Mutating a nanobody against a MoaD/ThiS family protein

Our target is a MoaD/ThiS family protein from Chloroflexota, with this sequence: MATVRIPSPLRRYTNGQSKVESSGASVNEIIESLEAQYPGVKARLCDDSGQIKRYVNVFVNDEEIRTLQGGDTPVGDKDEVSIIPAMAGGQS

Our starting binder is a nanobody, numbered sequentially along its chain: EVQVVESGGGLVQPGGSLRLSCAASGFSFDFSSAIVGWYRQAPGNQHERVAIIDSLGYTIYPDSVKGRFTISRDNAKNTGYLQMNSLKSEDTAVYYCATKDASEPLDGRYYWGQGTQVTVSS

Predicted structure:
């Protein structure tokens, strides 16, 4: 399972935890498994079509997924997935 | 209204060091819950993220600065820091600090400073 770092504004959905474990071979699968563990968290990360919201940055280890394959970016068992609110008007 | 002010820029020779500060002030701003980021922009180039630190001390760096730059925070002083070591001429840029506290939603406001110039030149 990969480690997911939860930003402060979302910790109320993960029982106050700043790190949680989640399974999946891609970022999208990690988010689905995270929602199964913590109902309501996906609605804060993704729009109705299942796309990650523009004001949410996701990193796999230190690389932002929008420079990779987006939600299809591969995730391994020893990887660290970090969720960070995007800066207004900023680039990754 | 929250204000963010960077300081600590200047002229330094290659191989030198600088420490930038990011002072946040304002009514109701909770720096201890904030995410702090440092960005830089050279003339004619796009913005580059150079460091992020979350409220619990977790940090992210791009490869261009990893091992040379260290972001830190002193919550008692409402201040973030960027220690820049082994500076190179390509580090020359205006450095910006941005902050967001936990009371802001994910799509809420980041507060940006006006920038501090760093020049690395022999």
């Amino acid at each position: 399972m990969a480690t997911v770092r939860i930003p402060s504004p979302l910790r109320r959905y993960t029982n106050g935890q700043s790190k949680v474990e989640s399974s999946g071979a891609s970022v999208n699968e990690i988010i689905e498994s995270l929602e199964a563990q913590y109902p309501g968290v996906k609605a804060r990360l993704c729009d109705d079509s299942g796309q990650i919201k523009r004001y949410v940055n996701v990193f796999v280890n230190d690389e932002e997924i929008r420079t990779l394959q987006g939600g299809d970016t591969p995730v391994g068992d020893k990887d660290e997935v970090s969720i960070i609110p995007a800066m207004a008007g900023g680039q990754s | 209204e929250v204000q963010v002010v960077e300081s600590g820029g200047g002229l330094v020779q290659p191989g030198g060091s600088l420490r930038l500060s990011c002072a946040a002030s304002g009514f109701s701003f909770d720096f201890s819950s904030a995410i702090v980021g440092w960005y830089r922009q050279a003339p004619g180039n796009q913005h580059e993220r150079v460091a992020i630190i979350d409220s619990l001390g977790y940090t992210i760096y791009p490869d261009s600065v990893k091992g040379r730059f260290t972001i830190s925070r002193d919550n008692a002083k409402n201040t973030g820091y960027l220690q820049m070591n082994s500076l190179k001429s390509e580090d020359t840029a205006v450095y910006y600090c941005a902050t967001k506290d936990a009371s802001e939603p994910l799509d809420g406001r980041y507060y940006w400073g006006q920038g501090t110039q760093v020049t690395v030149s022999s």

Every binding outcome here is a prediction, drawn from computed structures of the complex rather than from measurement.

1. We begin with D107M, in the binder's CDR3, and the predicted effect is strongly negative. Asp107 rests against the target's Tyr55, whereas with methionine the nanobody cannot be placed on the target with any confidence. A short, charged side chain may suit this spot better than a long, nonpolar one, though we have no reliable new contacts to check that against. The starting design remains the parent, the best design so far, on which the next trial is built.

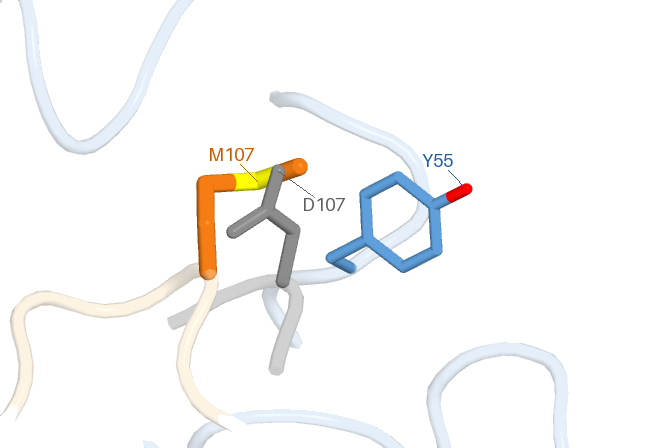
D107M beside the target's Tyr55, with the old side chain in gray, the new one in orange and the target in blue. Dashes in these pictures mark polar contacts in a single prediction; the text follows the consensus of the predictions, so the two can differ.

2. This trial combines Y58Q in CDR2 with L106V in CDR3, and it is far inferior by the score. In the parent, Tyr58 lies against the target's Arg5 and hydrogen-bonds to its Ser82, while Leu106 nestles among target residues Pro9, Leu10, Arg44, Tyr55 and Pro85. Both replacements are smaller, and no dependable binding arrangement emerges. We cannot divide the blame from this trial, and neither mutation is kept.

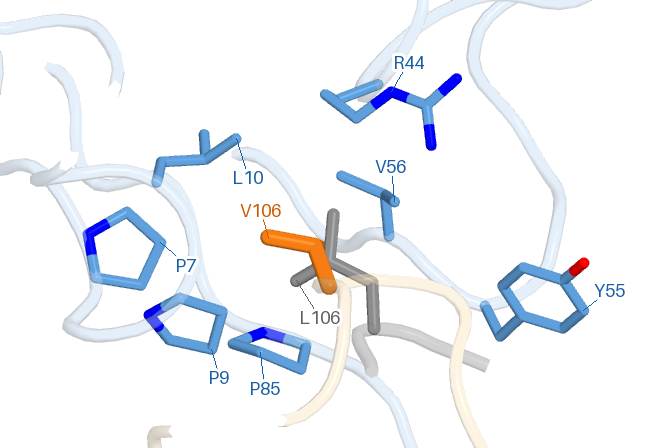
L106V among target residues including Pro9, Leu10, Arg44, Tyr55 and Pro85.

3. Next is S103D, in CDR3, which is expected to enhance affinity greatly. Ser103 has no steady partner, but Asp103 forms a hydrogen bond with the target's Ser8. A carboxylate reaches farther than serine's hydroxyl and is a good acceptor, which plausibly explains the gain. Meanwhile, the binder's Leu106 trades contact with target Arg44 for Pro7, and binder Lys66 settles against target Asp62. This variant becomes the parent.

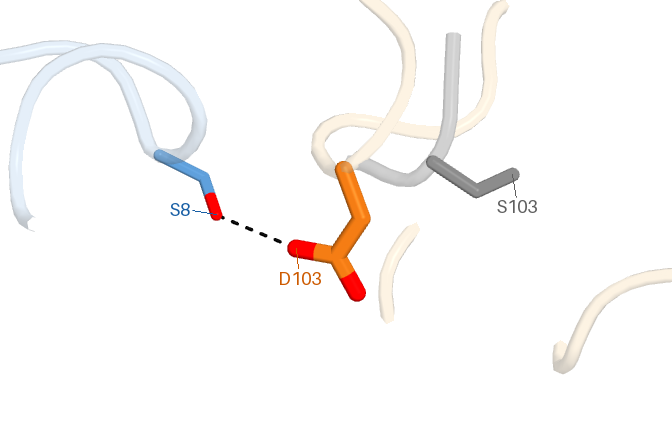
S103D with the target's Ser8.

4. L106I, also in CDR3, is predicted to destabilize the complex severely. Leucine touches the target's Pro7, Pro9, Leu10, Tyr55, Val56 and Pro85; isoleucine lets go of Pro7 and Pro9, and the binder's Asp103 loses its bond to target Ser8. New contacts, from binder Ser55 to target Ser8 and binder Leu56 to target Arg11, do not compensate. Since these side chains are isomers, shape seems to matter here beyond hydrophobicity. We keep leucine.

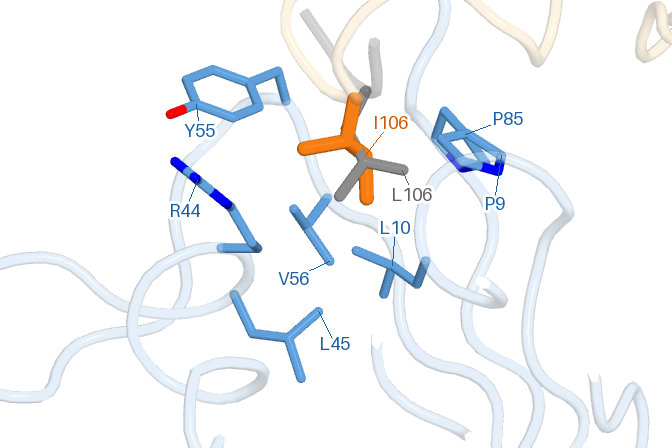
L106I surrounded by target residues including Pro9, Leu10, Tyr55, Val56 and Pro85.

5. In CDR2 we try I60T, which is predicted to be very harmful. Ile60 sits against the target's Phe59, Asp62 and Ile84, and with threonine the modeled placement becomes uncertain. Threonine branches as isoleucine does, but it is smaller and polar, so it probably covers this largely nonpolar patch poorly. The parent stands.

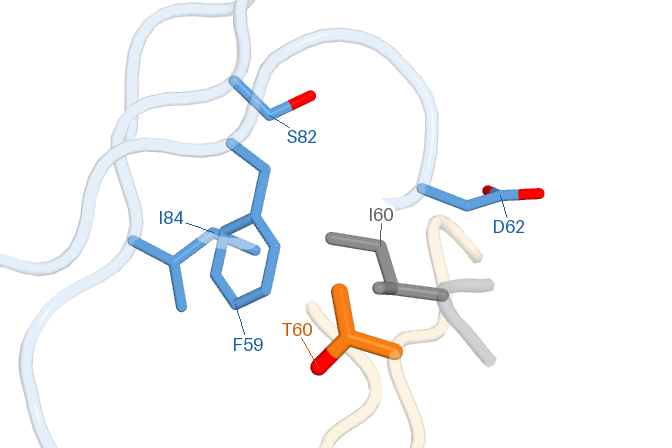
I60T near the target's Phe59, Asp62, Ser82 and Ile84.

6. Returning to CDR3 with D103L, we get a variant that is far inferior to the parent by the score. Leucine cannot make aspartate's hydrogen bond to target Ser8 and finds no lasting contact of its own. The target's Met87 also loses its contact with binder Lys100 and its backbone bond to binder Trp112. This supports the idea that position 103 needs a polar acceptor more than bulk, and Asp103 stays.

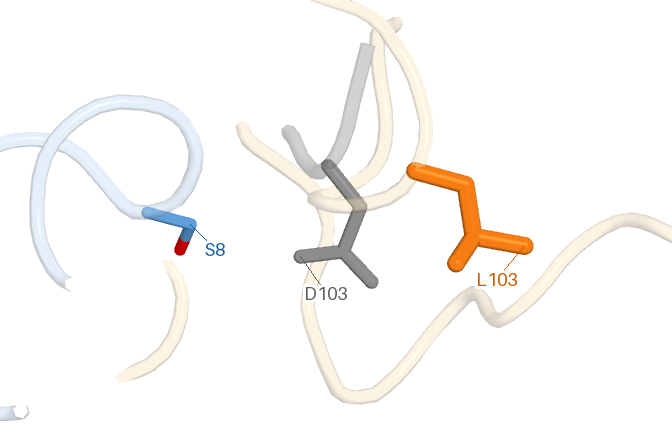
D103L next to the target's Ser8.

7. Now take the CDR2 mutation Y58Q alone: it is expected to reduce affinity sharply. Tyrosine offers a ring to the target's Arg5 and a hydrogen bond to its Ser82, while the glutamine variant yields no trustworthy complex. Glutamine can form hydrogen bonds too, so the ring's flat surface or rigid reach may be what is missing. This mutation could by itself account for trial 2, leaving the effect of L106V unresolved. We retain tyrosine.

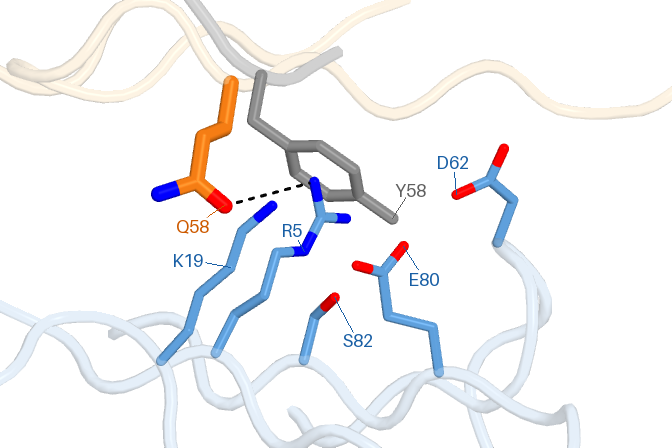
Y58Q with target residues including Arg5, Glu80 and Ser82.

8. For I52F, in CDR2, the predicted effect is large and negative. Both side chains touch the target's Ile84, but the surroundings shift. Binder residues Ile35 and Lys100 come away from target Met87, and binder Ile60 from target Asp62, although binder Tyr110 gains contacts with target Pro85. The bulky ring may be nudging the interface out of register, and the mutation is dropped.

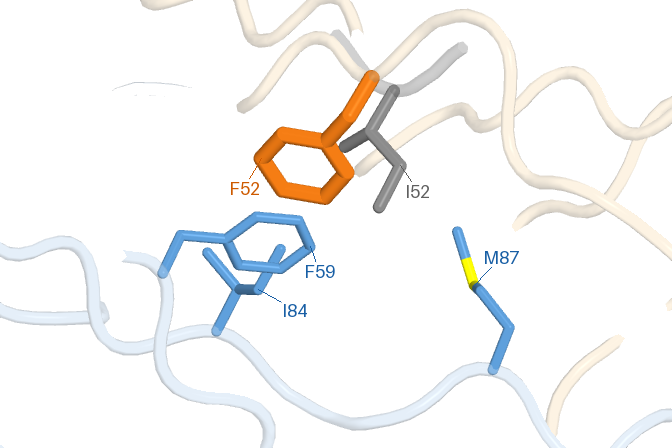
I52F beside the target's Phe59, Ile84 and Met87.

9. I60V trims a single carbon from a CDR2 side chain and is predicted to destabilize the complex greatly. Where isoleucine meets the target's Phe59, Asp62 and Ile84, valine leaves the binding geometry unresolved. Valine is nonpolar, so threonine's polarity is unlikely to be the whole story in trial 5; the patch appears to need isoleucine's full reach. Ile60 remains.

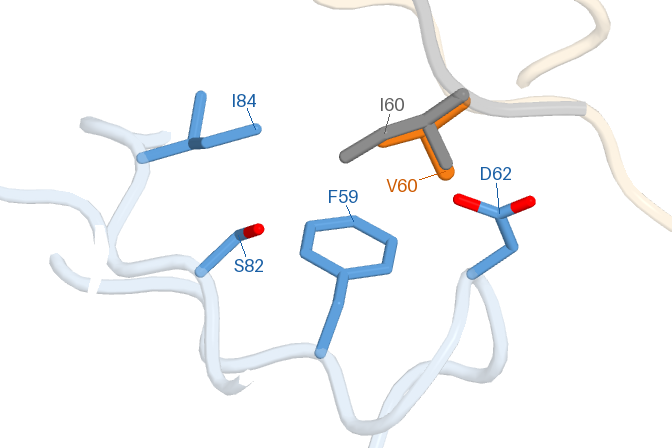
I60V with the target's Phe59, Asp62, Ser82 and Ile84.

10. Moving to CDR1, we make S33R, and it is superior to the parent by the score. Neither serine nor arginine holds a steady contact with the target, so the contacts do not explain the improvement. We carry S33R forward alongside S103D.

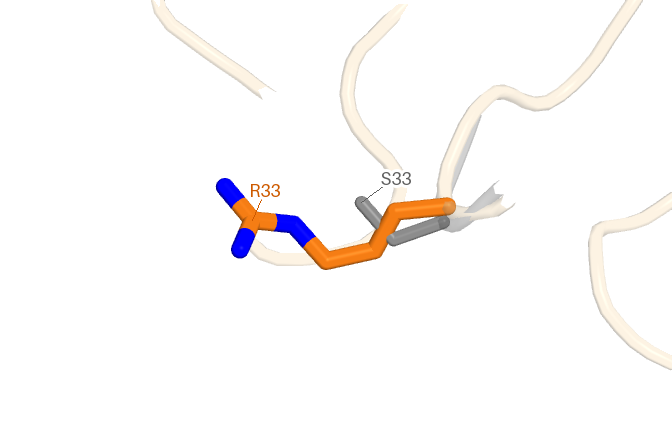
S33R, with no target residue close enough to be drawn.

11. With I52M, in CDR2, we expect a large reduction in affinity. In this parent Ile52 only grazes the target's Phe59 and Ile84, yet the methionine variant has no convincing placement. Taken with the phenylalanine result, this suggests that compact, branched isoleucine helps shape the binding surface even when its direct contact is light. The parent is unchanged.

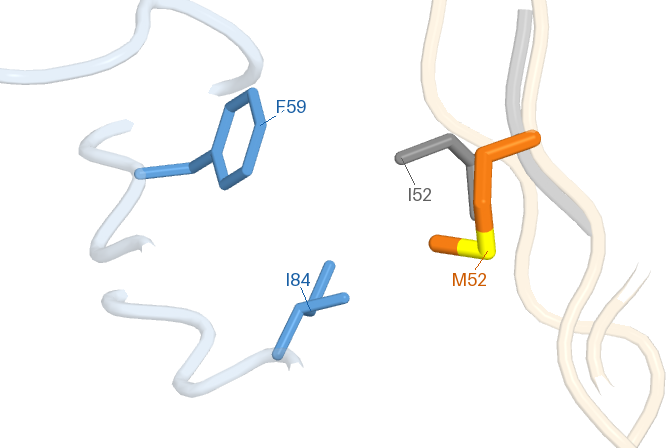
I52M near the target's Phe59 and Ile84.

12. Y58L, again in CDR2, is predicted to be very harmful. Leucine still leans on the target's Arg5, but it has no hydroxyl, and the hydrogen bond to target Ser82 disappears. Glutamine offers polarity and leucine offers nonpolar surface; we can infer that this site favors tyrosine because it supplies both. Tyr58 is kept.

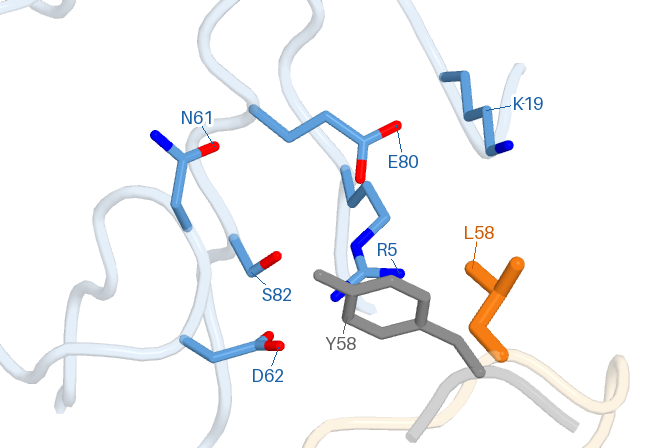
Y58L among target residues including Arg5, Glu80 and Ser82.

13. The nearby CDR2 mutation L56V comes out far inferior by the score. Either residue merely brushes the target's Arg11 and Ser18, so the local contacts tell us little. Farther away, binder Asp103 loses its bond to target Ser8, and binder Leu106 slips from target Pro7 back to Arg44. The cost may therefore be indirect, through a shift in how CDR3 sits. We stay with Leu56.

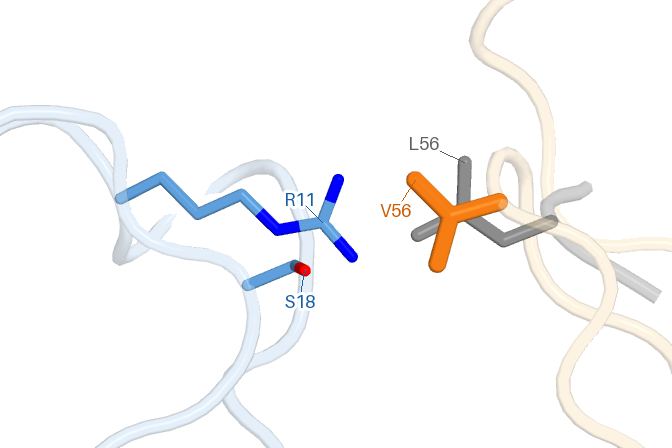
L56V with the target's Arg11 and Ser18.

14. Here we pair V36I in CDR1 with S55D in CDR2, and together they are predicted to stabilize the complex greatly. Position 36 scarcely reaches the target's Met87 before or after. Ser55 has no steady contact, whereas Asp55 forms a salt bridge with target Arg11. Binder Tyr58 also switches its hydrogen bond from target Ser82 to Glu80, and binder Arg33 now lies near the like-charged Arg11. The salt bridge is an attractive explanation, but neither mutation is tested alone, so the credit belongs to the pair. Both enter the parent.

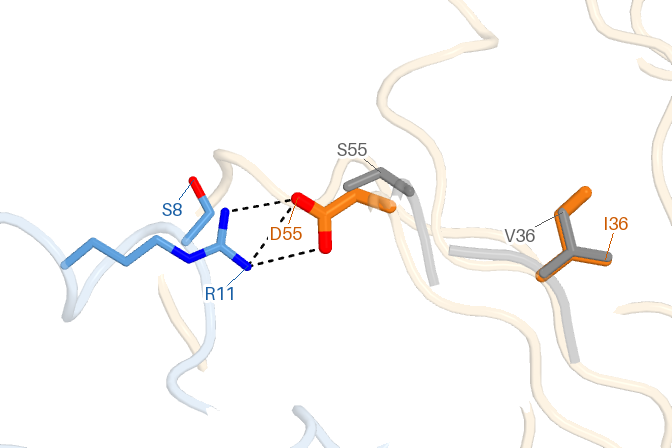
S55D and V36I, shown with the target's Ser8 and Arg11.

15. The predicted effect of G37L, in CDR1, is negative. Gly37 lies just within reach of the target's Met87, and leucine makes no consistent target contact despite its size. Met87 loses its contacts with binder Ile35 and Lys100 and its backbone bond to binder Trp112, while gains at target Phe59 and Pro85 fail to offset this. Glycine probably leaves room for the methionine to settle, and we keep it.

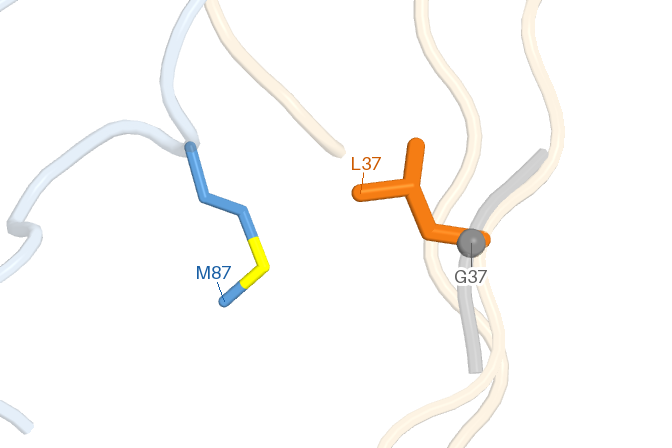
G37L beside the target's Met87.

16. A102K, in CDR3, is predicted to be harmless, leaving the design about level with the parent. Alanine skims the target's Ser8 and Pro9, and lysine rests more fully on Ser8. Binder Arg33 is no longer close to target Arg11, but binder Leu106 loses touch with target Pro9 and Val56. These changes may roughly cancel, and the mutation is not carried forward.

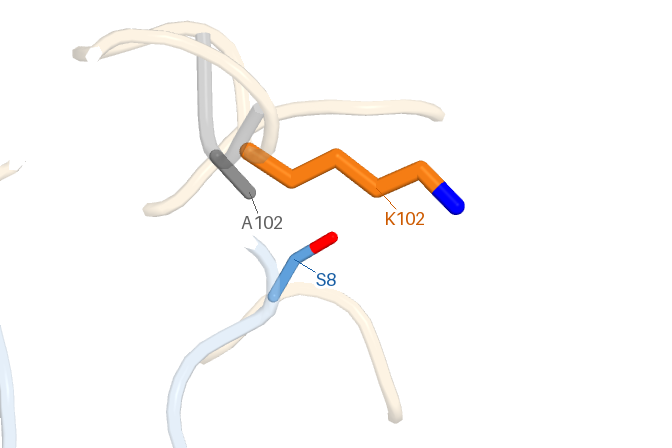
A102K next to the target's Ser8.

17. Back in CDR2, I60N is expected to reduce affinity substantially. Like isoleucine, asparagine touches the target's Phe59 and Asp62, and it adds hydrogen bonds to the side chain and backbone of Asp62. However, the binder's framework Lys66 loses its salt bridge to that aspartate, and binder Tyr58 redirects its hydrogen bond from target Glu80 to Asp62. The new bonds apparently displace more valuable interactions, so we hold on to isoleucine.

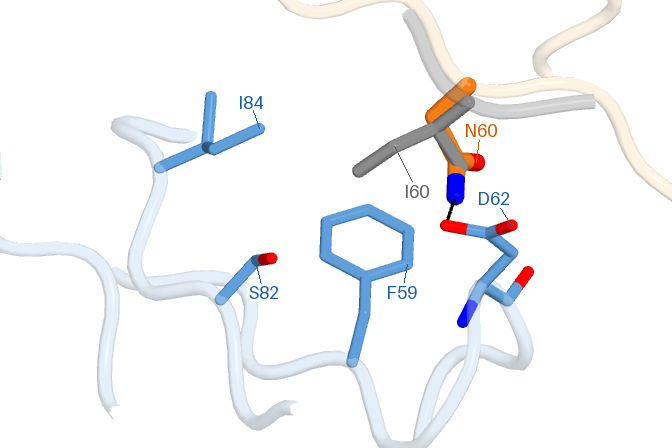
I60N near the target's Phe59, Asp62, Ser82 and Ile84.

18. K100T, in CDR3, is far inferior by the score. Lys100 lies along the target's Pro85 and Met87, while threonine reaches only Met87, and binder Tyr58 loses its bond to target Glu80. Lysine's long hydrocarbon stem probably serves as a packing surface that a short side chain cannot replace. The parent keeps Lys100.

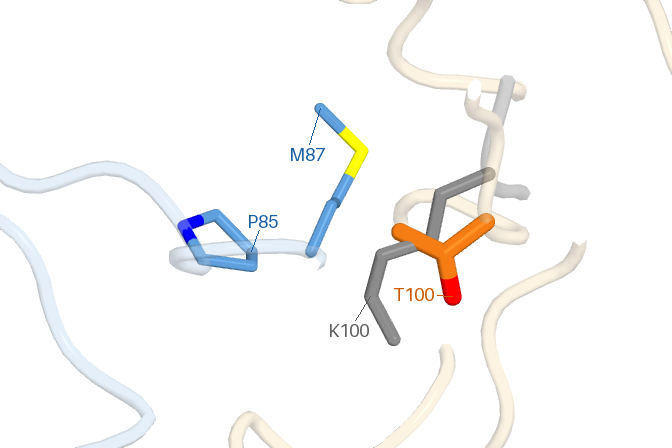
K100T with the target's Pro85 and Met87.

The best design overall comes from trial 14. It carries S33R, V36I, S55D and S103D, its interface is confidently modeled, and it is far superior to the start by the score.

Here is its sequence: EVQVVESGGGLVQPGGSLRLSCAASGFSFDFSRAIIGWYRQAPGNQHERVAIIDDLGYTIYPDSVKGRFTISRDNAKNTGYLQMNSLKSEDTAVYYCATKDADEPLDGRYYWGQGTQVTVSS

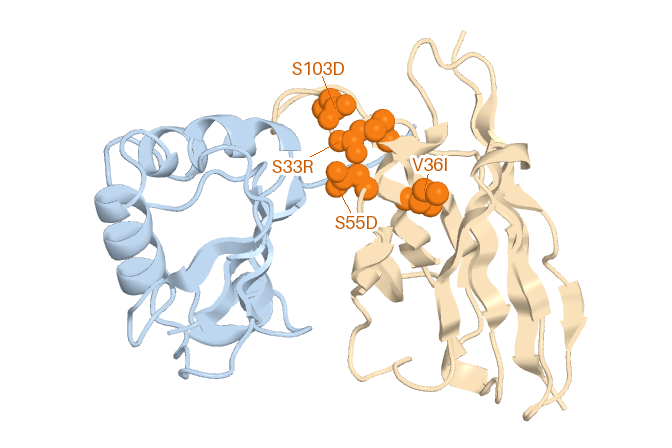
The final complex, with the target in pale blue, the binder in pale orange and the side chains that differ from the start as orange spheres.

So what does this target want from a binder? In CDR3, the predictions favor leucine at 106 for the nonpolar patch around the target's Pro7, Pro9, Leu10 and Tyr55. They favor aspartate at 103 to bond with target Ser8, aspartate at 107 against target Tyr55, and a long lysine at 100 across target Pro85 and Met87. That methionine is also held by the binder's Ile35, Tyr39, Tyr110 and Trp112, with Gly37 apparently leaving it space.

In CDR2, they favor tyrosine at 58 for both packing and hydrogen bonding, isoleucine at 52 and 60 near target Phe59, and leucine at 56. Salt bridges join binder Lys66 to target Asp62 and binder Asp55 to target Arg11, although Asp55 is supported only together with Ile36. In CDR1, arginine at 33 is preferred for reasons the contacts do not reveal.

The predictions argue against adding bulk at 37 or 52, shortening 56, 60 or 100, and putting nonpolar residues at 103 or 107. They also discourage gaining hydrogen bonds at the expense of a salt bridge. Even swaps that look conservative, such as L106I and I60V, carry large predicted costs, so the favored side chains match this surface in shape as well as in chemistry.